Q: The target is an inward rectifier potassium channel C-terminal domain-containing protein from Pancrustacea, possibly just one domain of it, and the binder is a 67-residue minibinder.

Target: MSRPKKRALTLLFSRNAVVCLRDGVLCLMFRVGDMRKSHIINASVLAQIIRMKVTQEGELIQYYQQDPPVGAENGDNSIFFVWPITIVPIVNSASPLYNLSAADILKEKFEIVIILERTVESTSMTTQARSSYIPTDILWGHRFQNMVSFRKDTAAHNIDYSLFDSTYEVDTPLCSARELDEFKRAKEETGETGNAKLSQRTPRNLLAFSEKVHQYIRVM

Starting design: NFLKRTERERRRLYYLIQLYRFLKRLRRIIDDSDDDDDDDYDEDAFNKLEDDFEKFVEELEKFLKSQ

Computed backbone of the complex, before any changes:
Amino acid sequence: MSRPKKRALTLLFSRNAVVCLRDGVLCLMFRVGDMRKSHIINASVLAQIIRMKVTQEGELIQYYQQDPPVGAENGDNSIFFVWPITIVPIVNSASPLYNLSAADILKEKFEIVIILERTVESTSMTTQARSSYIPTDILWGHRFQNMVSFRKDTAAHNIDYSLFDSTYEVDTPLCSARELDEFKRAKEETGETGNAKLSQRTPRNLLAFSEKVHQYIRVM
Amino acid sequence: NFLKRTERERRRLYYLIQLYRFLKRLRRIIDDSDDDDDDDYDEDAFNKLEDDFEKFVEELEKFLKSQ
């Protein structure tokens, strides 16, 4: 059999990207998969955000590129999958999206390009698949539907590809990731530690002020 | 209508951040006493804190009524 399998690679990207919380952090997510059965995919994932920029000096950069991290925190962009997976880039201060609220996304003009690259060990050949997301392709407050299940009658995993692009709404803050981080920092700087330091020796007027502020926090 | 909801949630978050910052200012006043005794605190700083908070509450109450 002389058919080269490296030319049969067919990579899929979800129609939409989504924004939601994961472990309290805003993430921009998209799904990748392969139409081929029984193949193990080992690839690297890269993202580029392309937008127009005017520098402080007035130079127009029509296609300004930024490379936000999309892999593990240590810079490892390798992914390994045998069925469709969701790529979960964190929207942190290194992301060009950090300052954008849900409404701001709709006003912006940018394109997120996803590059999935596979190197075949035996041939040294590199294959590449690309997709992109513009603001209208990004669903804020959505999560991808689970498409993998375990079937007890066959002792095997079942993959429902009809759900590859399927999402559902989830409660997600409409503020930017930066605003969310400011809130967390403000709360951490005063929350449990601050309450533990208030004592019987604290003057009554200071205690009353603290309680008044907390009453407003509870109403919010 | 989505834009209005987004702006409302951003303003709510802004007010929450300021409320926690008022608690931080109070904590600083308590921590800056000359010893571990909280009775010896900067009264002028606390009076300023209270004044700033009362002005802030006027704006916060307007926001809460508009909900």
């Amino acid at each position: 059999m002389s058919r080269p399998k490296k030319r049969a690679l067919t990579l899929l990207f979800s129609r939409n990207a989504v924004v939601c919380l994961r472990d309290g952090v805003l993430c921009l997510m998209f799904r990748v998969g392969d139409m081929r059965k029984s193949h193990i995919i080992n690839a690297s994932v890269l993202a580029q955000i392309i937008r127009m920029k005017v520098t402080q000096e007035g130079e127009l950069i029509q296609y300004y590129q930024q490379d936000p991290p999309v892999g593990a925190e240590n810079g490892d962009n390798s992914i390994f999958f045998v069925w469709p997976i969701t790529i979960v880039p964190i929207v942190n201060s290194a992301s060009p999206l950090y300052n954008l609220s849900a409404a701001d996304i709709l006003k912006e003009k940018f394109e997120i390009v996803i590059i999935l690259e596979r190197t075949v060990e035996s041939t040294s050949m590199t294959t590449q698949a690309r997709s992109s997301y513009i603001p209208t392709d990004i669903l804020w407050g959505h999560r991808f539907q689970n498409m993998v299940s375990f079937r007890k009658d066959t002792a095997a995993h079942n993959i429902d590809y009809s759900l590859f692009d399927s999402t559902y709404e989830v409660d997600t803050p409409l503020c930017s990731a930066r605003e969310l981080d400011e809130f967390k920092r403000a709360k951490e700087e005063t929350g449990e530690t601050g309450n533990a330091k208030l004592s019987q020796r604290t003057p009554r007027n200071l205690l009353a002020f603290s309680e008044k502020v907390h009453q407003y926090i509870r109403v919010m | 209508n989505f834009l209005k909801r987004t702006e409302r949630e951003r303003r709510r978050l802004y007010y929450l951040i300021q409320l926690y910052r008022f608690l931080k200012r109070l904590r600083r006043i308590i921590d800056d006493s000359d010893d571990d005794d909280d009775d010896d605190y900067d009264e002028d700083a606390f009076n300023k804190l209270e004044d700033d908070f009362e002005k802030f509450v006027e704006e916060l109450e307007k926001f809460l009524k508009s909900q």

How does the binder sit?

A: Its long first helix runs from target Ala103 and Leu174 past Phe183 to Leu206. An acidic loop leads into a second helix, which lies against target Phe209 and Tyr216. All structures and binding effects here are computed, not measured, and may be mistaken.

Q: The first trial changes binder threonine 6 to tryptophan and leucine 64 to isoleucine. What happens?

A: Predicted binding is weaker, so the start remains the incumbent, the best design so far. Trp6 still touches target Ala103 and Leu174, and Ile64 adds target Met220, but binder Arg10 loses its salt bridge to target Asp104. The bulky ring may disturb that arginine, one turn away.

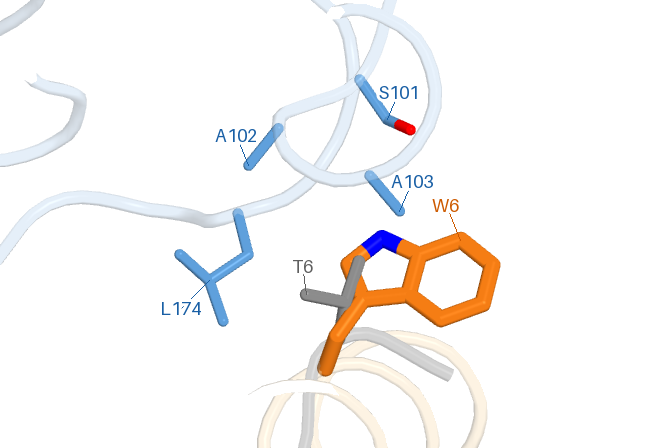
Threonine 6 (gray) to tryptophan (orange), with target Ala103 and Leu174 in blue. In every panel, a dashed line is a polar contact in that particular model; the text goes by what most predictions agree on, which may be fewer bonds.

Q: What about arginine 10 to leucine, arginine 12 to leucine, arginine 27 to phenylalanine and phenylalanine 46 to glutamine?

A: They are predicted to destabilize the complex greatly, and the binder cannot be placed reliably. Leucine cannot reproduce Arg10's salt bridges to target Asp104 and Glu179, and the ring against target Leu206 and Phe209 is gone. Either loss could contribute.

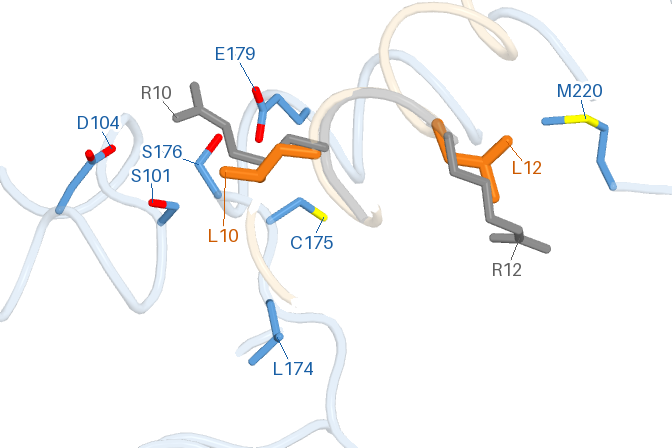
Arginines 10 and 12 to leucine, overlaid on the earlier pose, with target Asp104, Glu179 and Met220.

Q: And lysine 24 to asparagine alone?

A: Predicted binding is stronger, making this the incumbent. The lysine formed a salt bridge with target Glu189. The shorter amide hydrogen bonds to target Glu189, Thr190 and the backbone of Ala186 and Thr190, which seems to suit this close approach of two helices.

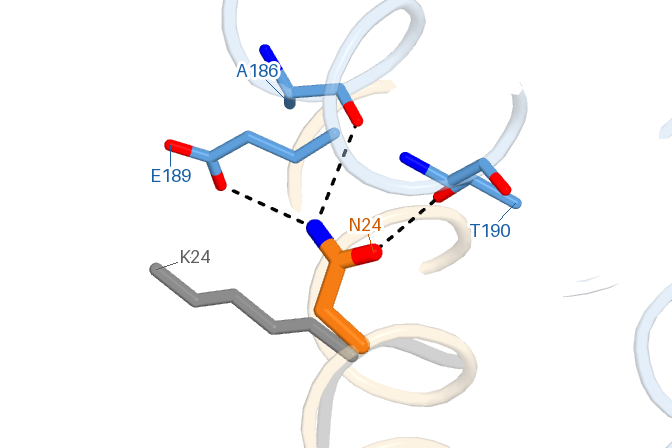
Lysine 24 to asparagine, with target Ala186, Glu189 and Thr190.

Q: Next come phenylalanine 2 to tyrosine, glutamate 9 to aspartate, arginine 10 to glutamine and phenylalanine 63 to asparagine.

A: Together they weaken predicted binding. Tyr2 keeps target Leu106 but loses Ala102, Ala103 and Leu174, while Gln10 offers target Glu179 a hydrogen bond in place of a salt bridge. Asp9 keeps its contacts, and position 63 was marginal already.

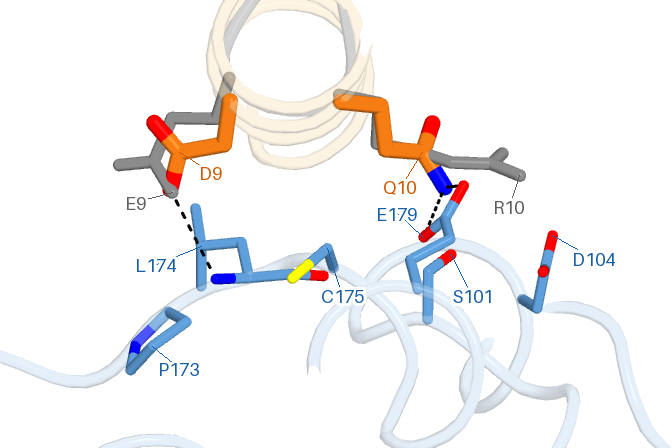
Arginine 10 to glutamine and glutamate 9 to aspartate, with target Leu174 and Glu179.

Q: How do tyrosine 20 to glutamate, phenylalanine 46 to aspartate, leucine 60 to valine and glutamate 61 to isoleucine fare?

A: Predicted binding is far weaker, with no dependable arrangement of the complex. Tyr20 lay against target Phe183 and Ile217, and Phe46 against target Leu206 and Phe209. Putting charges on these oily surfaces is probably costly, though no replacement is isolated.

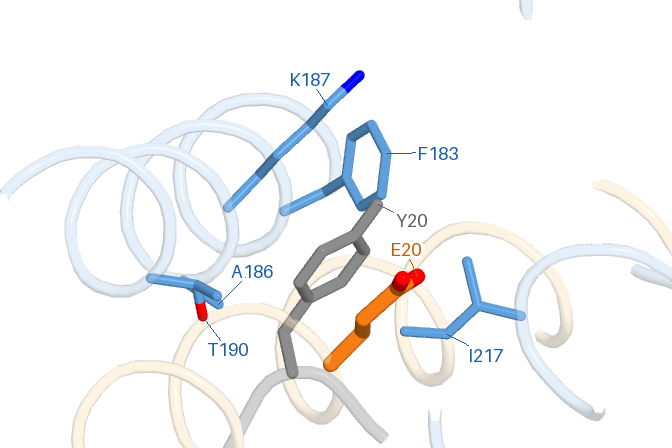
Tyrosine 20 to glutamate, overlaid on the earlier pose, with target Phe183, Thr190 and Ile217.

Q: What of threonine 6 to valine with leucine 19 to methionine?

A: The pair is predicted to stabilize the complex, and both carry forward. Val6 meets target Ala103 and Leu174 as threonine did, without a hydroxyl to bury. The longer Met19 keeps target Val213, Tyr216 and Ile217 and also reaches Met220. Either could supply the gain.

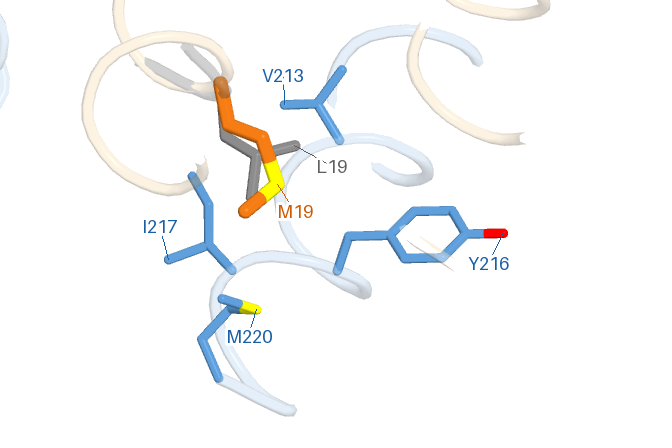
Leucine 19 to methionine, with target Val213, Tyr216, Ile217 and Met220.

Q: What does glutamate 9 to aspartate do by itself?

A: It weakens predicted binding. Both side chains rest on target Leu174, so the contacts do not explain this. Aspartate's poorer fit in helices is one possibility.

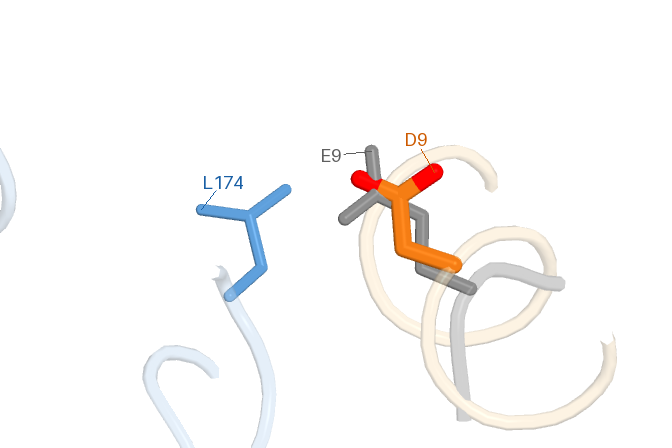
Glutamate 9 to aspartate, beside target Leu174.

Q: And arginine 21 to phenylalanine, leucine 26 to methionine, aspartate 38 to glutamate and leucine 64 to phenylalanine?

A: Predicted binding is much weaker. The binder's loop loses its contact from position 38 to target Arg201, yet Phe21, Met26 and Phe64 gain packing against target Ala186, Leu198 and Met220, respectively. The contacts leave so large a drop unexplained.

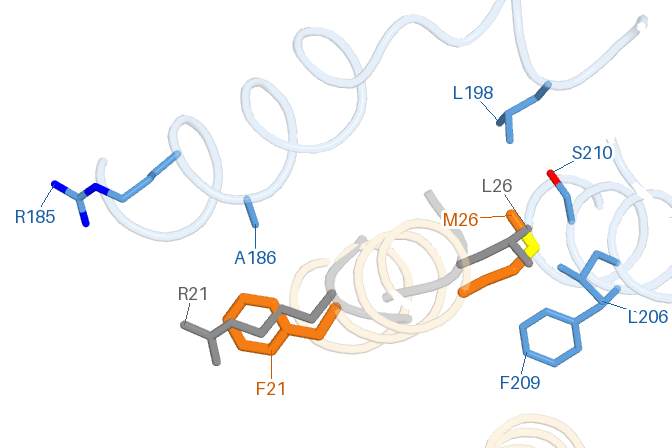
Leucine 26 to methionine and arginine 21 to phenylalanine, with target Ala186, Leu198 and Phe209.

Q: Suppose the only replacement is arginine 10 to tyrosine?

A: That is predicted to destabilize the complex severely. Tyrosine hydrogen bonds to target Ser101 but gives up the salt bridge to Glu179, and binder Phe2, Leu3 and Ile17 lose contacts too. This acidic patch appears to want a positive charge.

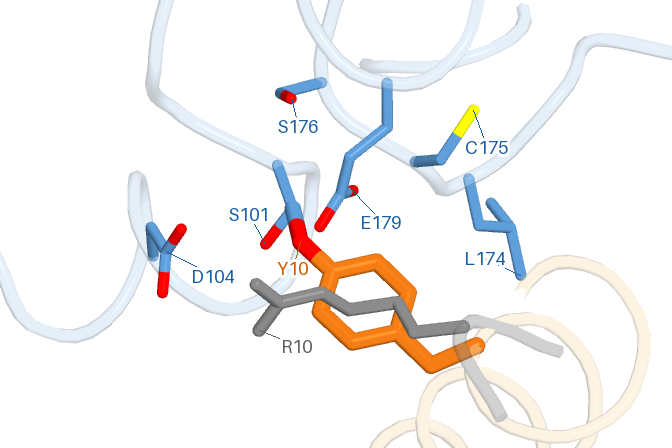
Arginine 10 to tyrosine, with target Ser101, Asp104 and Glu179.

Q: The next trial has leucine 3 to glutamate, isoleucine 17 to threonine, arginine 27 to glutamine and aspartate 39 to glycine.

A: Predicted binding is stronger, and all four enter the incumbent. Glu3 trades contact with target Ala103 for a salt bridge to Lys107. Thr17 keeps target Phe183 but leaves Glu182, and Gln27 exchanges a hydrogen bond to the backbone of target Glu189 for packing against Thr193. Position 39 still only grazes the target. The new charge pair may help, but the credit is not separable.

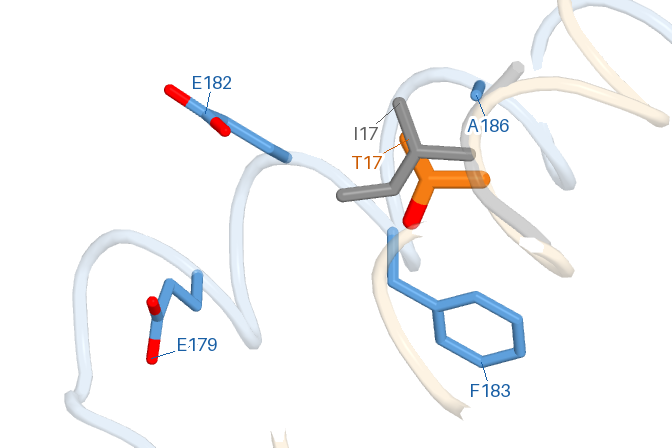
Isoleucine 17 to threonine, with target Glu182 and Phe183.

Q: What follows from arginine 12 to methionine and isoleucine 30 to tryptophan?

A: Predicted binding is about the same, so the incumbent stays. Met12 loses the hydrogen bond to the backbone of target Met220. Trp30 leaves target Leu198 but adds Arg201, Thr202 and Pro203. The effects may cancel, or both may be small.

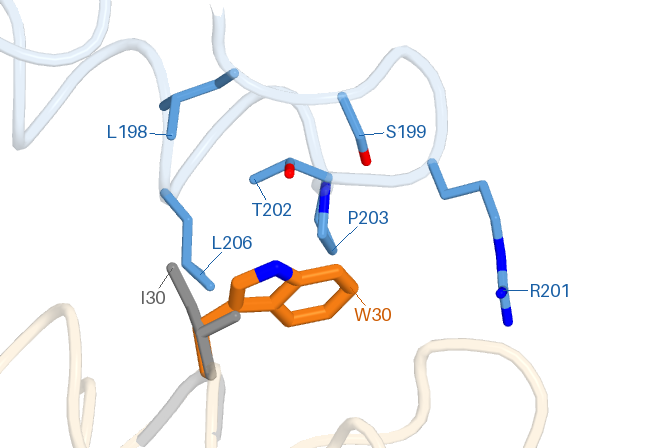
Isoleucine 30 to tryptophan, with target Leu198, Arg201, Pro203 and Leu206.

Q: And methionine 19 to leucine with asparagine 24 to lysine, restoring two starting residues?

A: There is little change in predicted binding, and the incumbent is kept. Leu19 loses target Met220, and Lys24 swaps the hydrogen bond network for its old salt bridge to target Glu189. Asparagine's earlier advantage may therefore depend on the surrounding sequence.

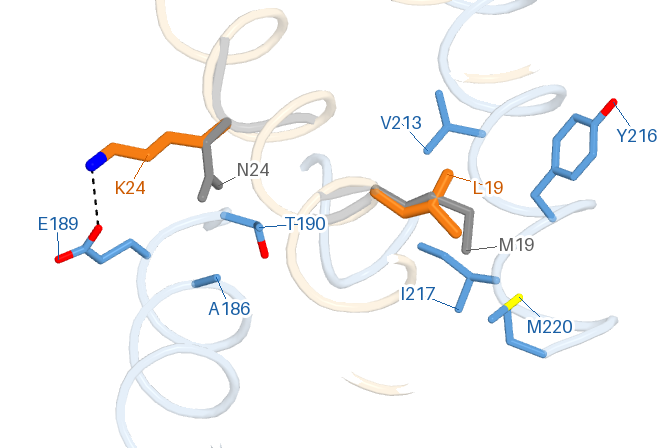
Methionine 19 to leucine and asparagine 24 to lysine, with target Glu189, Thr190 and Met220.

Q: How about leucine 23 to proline?

A: It is predicted to destabilize the complex. Proline keeps target Val213 and His214 but loses Thr190 and Ser210, and binder Leu16 and Met19 also shed contacts. Lacking a backbone amide hydrogen, it probably distorts the first helix as well as filling less space.

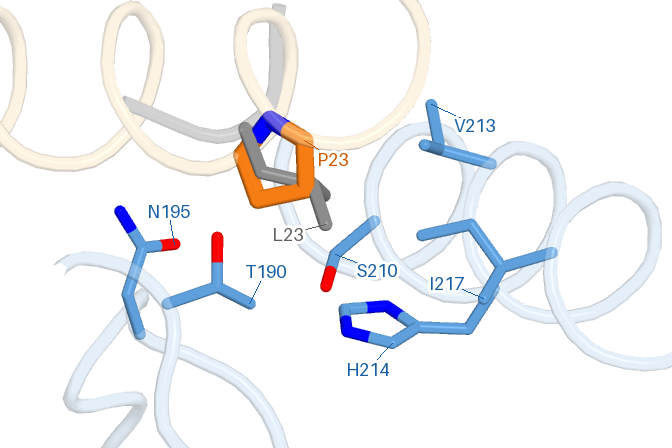
Leucine 23 to proline, with target Thr190, Ser210, Val213 and His214.

Q: What about glutamate 9 to phenylalanine, methionine 19 to phenylalanine, leucine 23 to threonine and leucine 26 to glutamate?

A: Predicted binding is far weaker, and no trustworthy placement emerges. Binder Met19, Leu23 and Leu26 covered the target helix bearing Phe209, Val213 and Ile217. A rigid ring, a small polar group and a charge plausibly fit that nonpolar face poorly in combination.

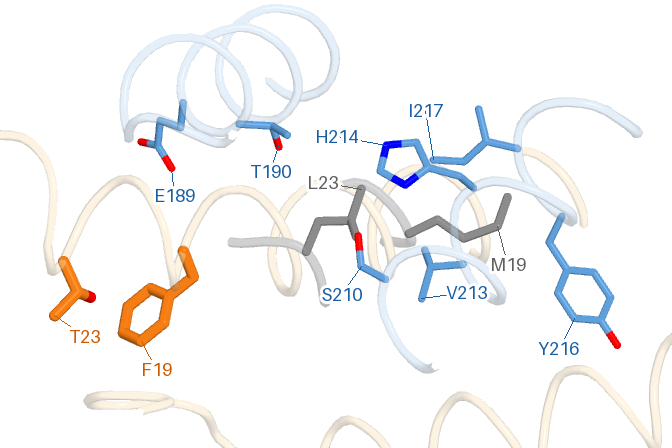
Methionine 19 to phenylalanine and leucine 23 to threonine, overlaid on the earlier pose, with target Val213 and Ile217.

Q: And arginine 10 to asparagine with asparagine 24 to glutamine?

A: These sharply weaken predicted binding. Asn10 hydrogen bonds to the backbone of target Cys175, but the salt bridges to Asp104 and Glu179 vanish. Gln24 holds target Glu189 while losing Ala186 and Thr190. The tyrosine trial makes the missing arginine the likelier cause.

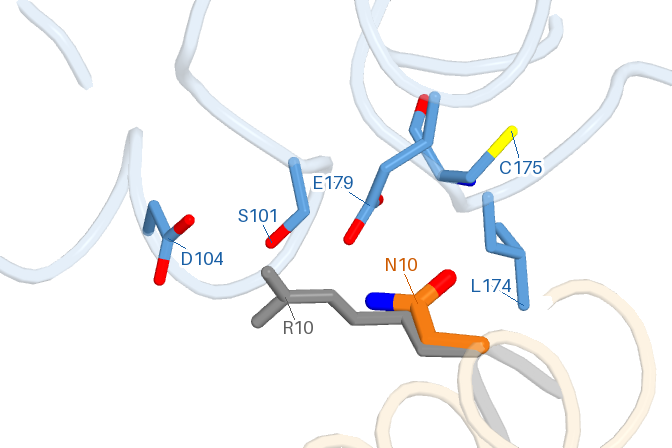
Arginine 10 to asparagine, with target Asp104, Cys175 and Glu179.

Q: What do leucine 13 to valine and glutamate 50 to valine do?

A: They leave predicted binding essentially unchanged and are not carried forward. The smaller Val13 loses target Glu179 but retains Cys175 and Phe183, and Val50 touches target Phe209 as glutamate did. Keeping that packing may be enough.

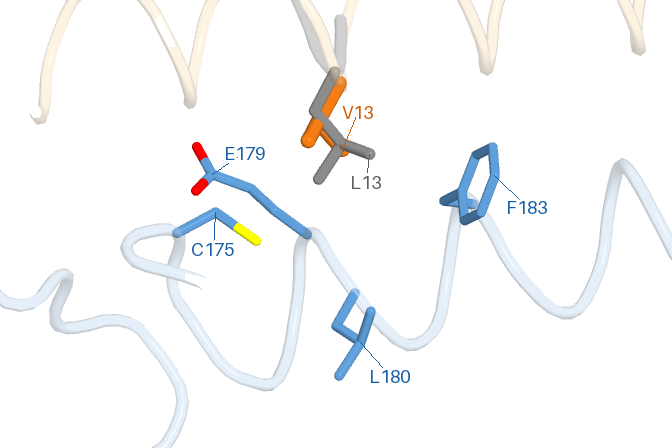
Leucine 13 to valine, with target Cys175, Glu179 and Phe183.

Q: Which design is best overall?

A: It is the current incumbent: NFEKRVERERRRLYYLTQMYRFLNRLQRIIDDSDDDDDGDYDEDAFNKLEDDFEKFVEELEKFLKSQ

It differs from the start by Glu3, Val6, Thr17, Met19, Asn24, Gln27 and Gly39. Its predicted binding is far stronger, and its interface is modelled with confidence.

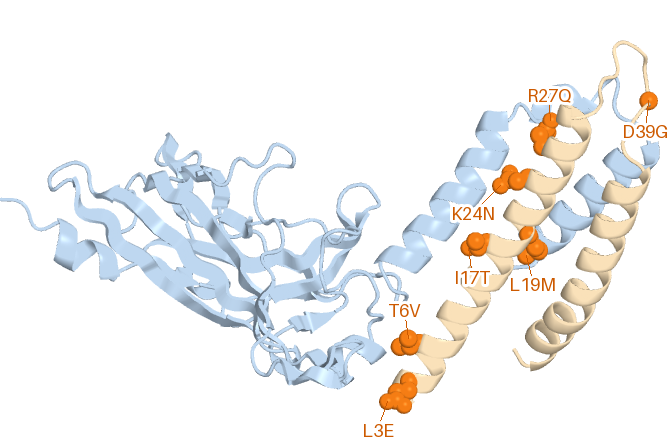
The final complex, with the target pale blue, the binder pale orange and side chains that differ from the start as orange spheres.

Q: What does this target want from a binder?

A: The predictions favor arginine at binder position 10, facing target Asp104 and Glu179; every trial replacing it fares worse, though only tyrosine is tried alone. They also favor a nonpolar stripe of binder Leu16, Met19 or Leu19, Tyr20, Leu23 and Leu26 over target Phe183, Phe209, Val213 and Ile217, with binder Phe46 and Phe53 covering target Phe209 from the second helix. That support comes mostly from contacts and combined replacements.

Around the stripe, the preferred binder has a small nonpolar residue at 6, glutamate rather than aspartate at 9, and a polar partner for target Glu189 at 24. Positions 12, 13, 30 and 50 appear more tolerant. The predictions discourage proline at 23 and combinations that put acidic residues at 20, 26 or 46, and extra hydrophobic contact does not reliably strengthen predicted binding.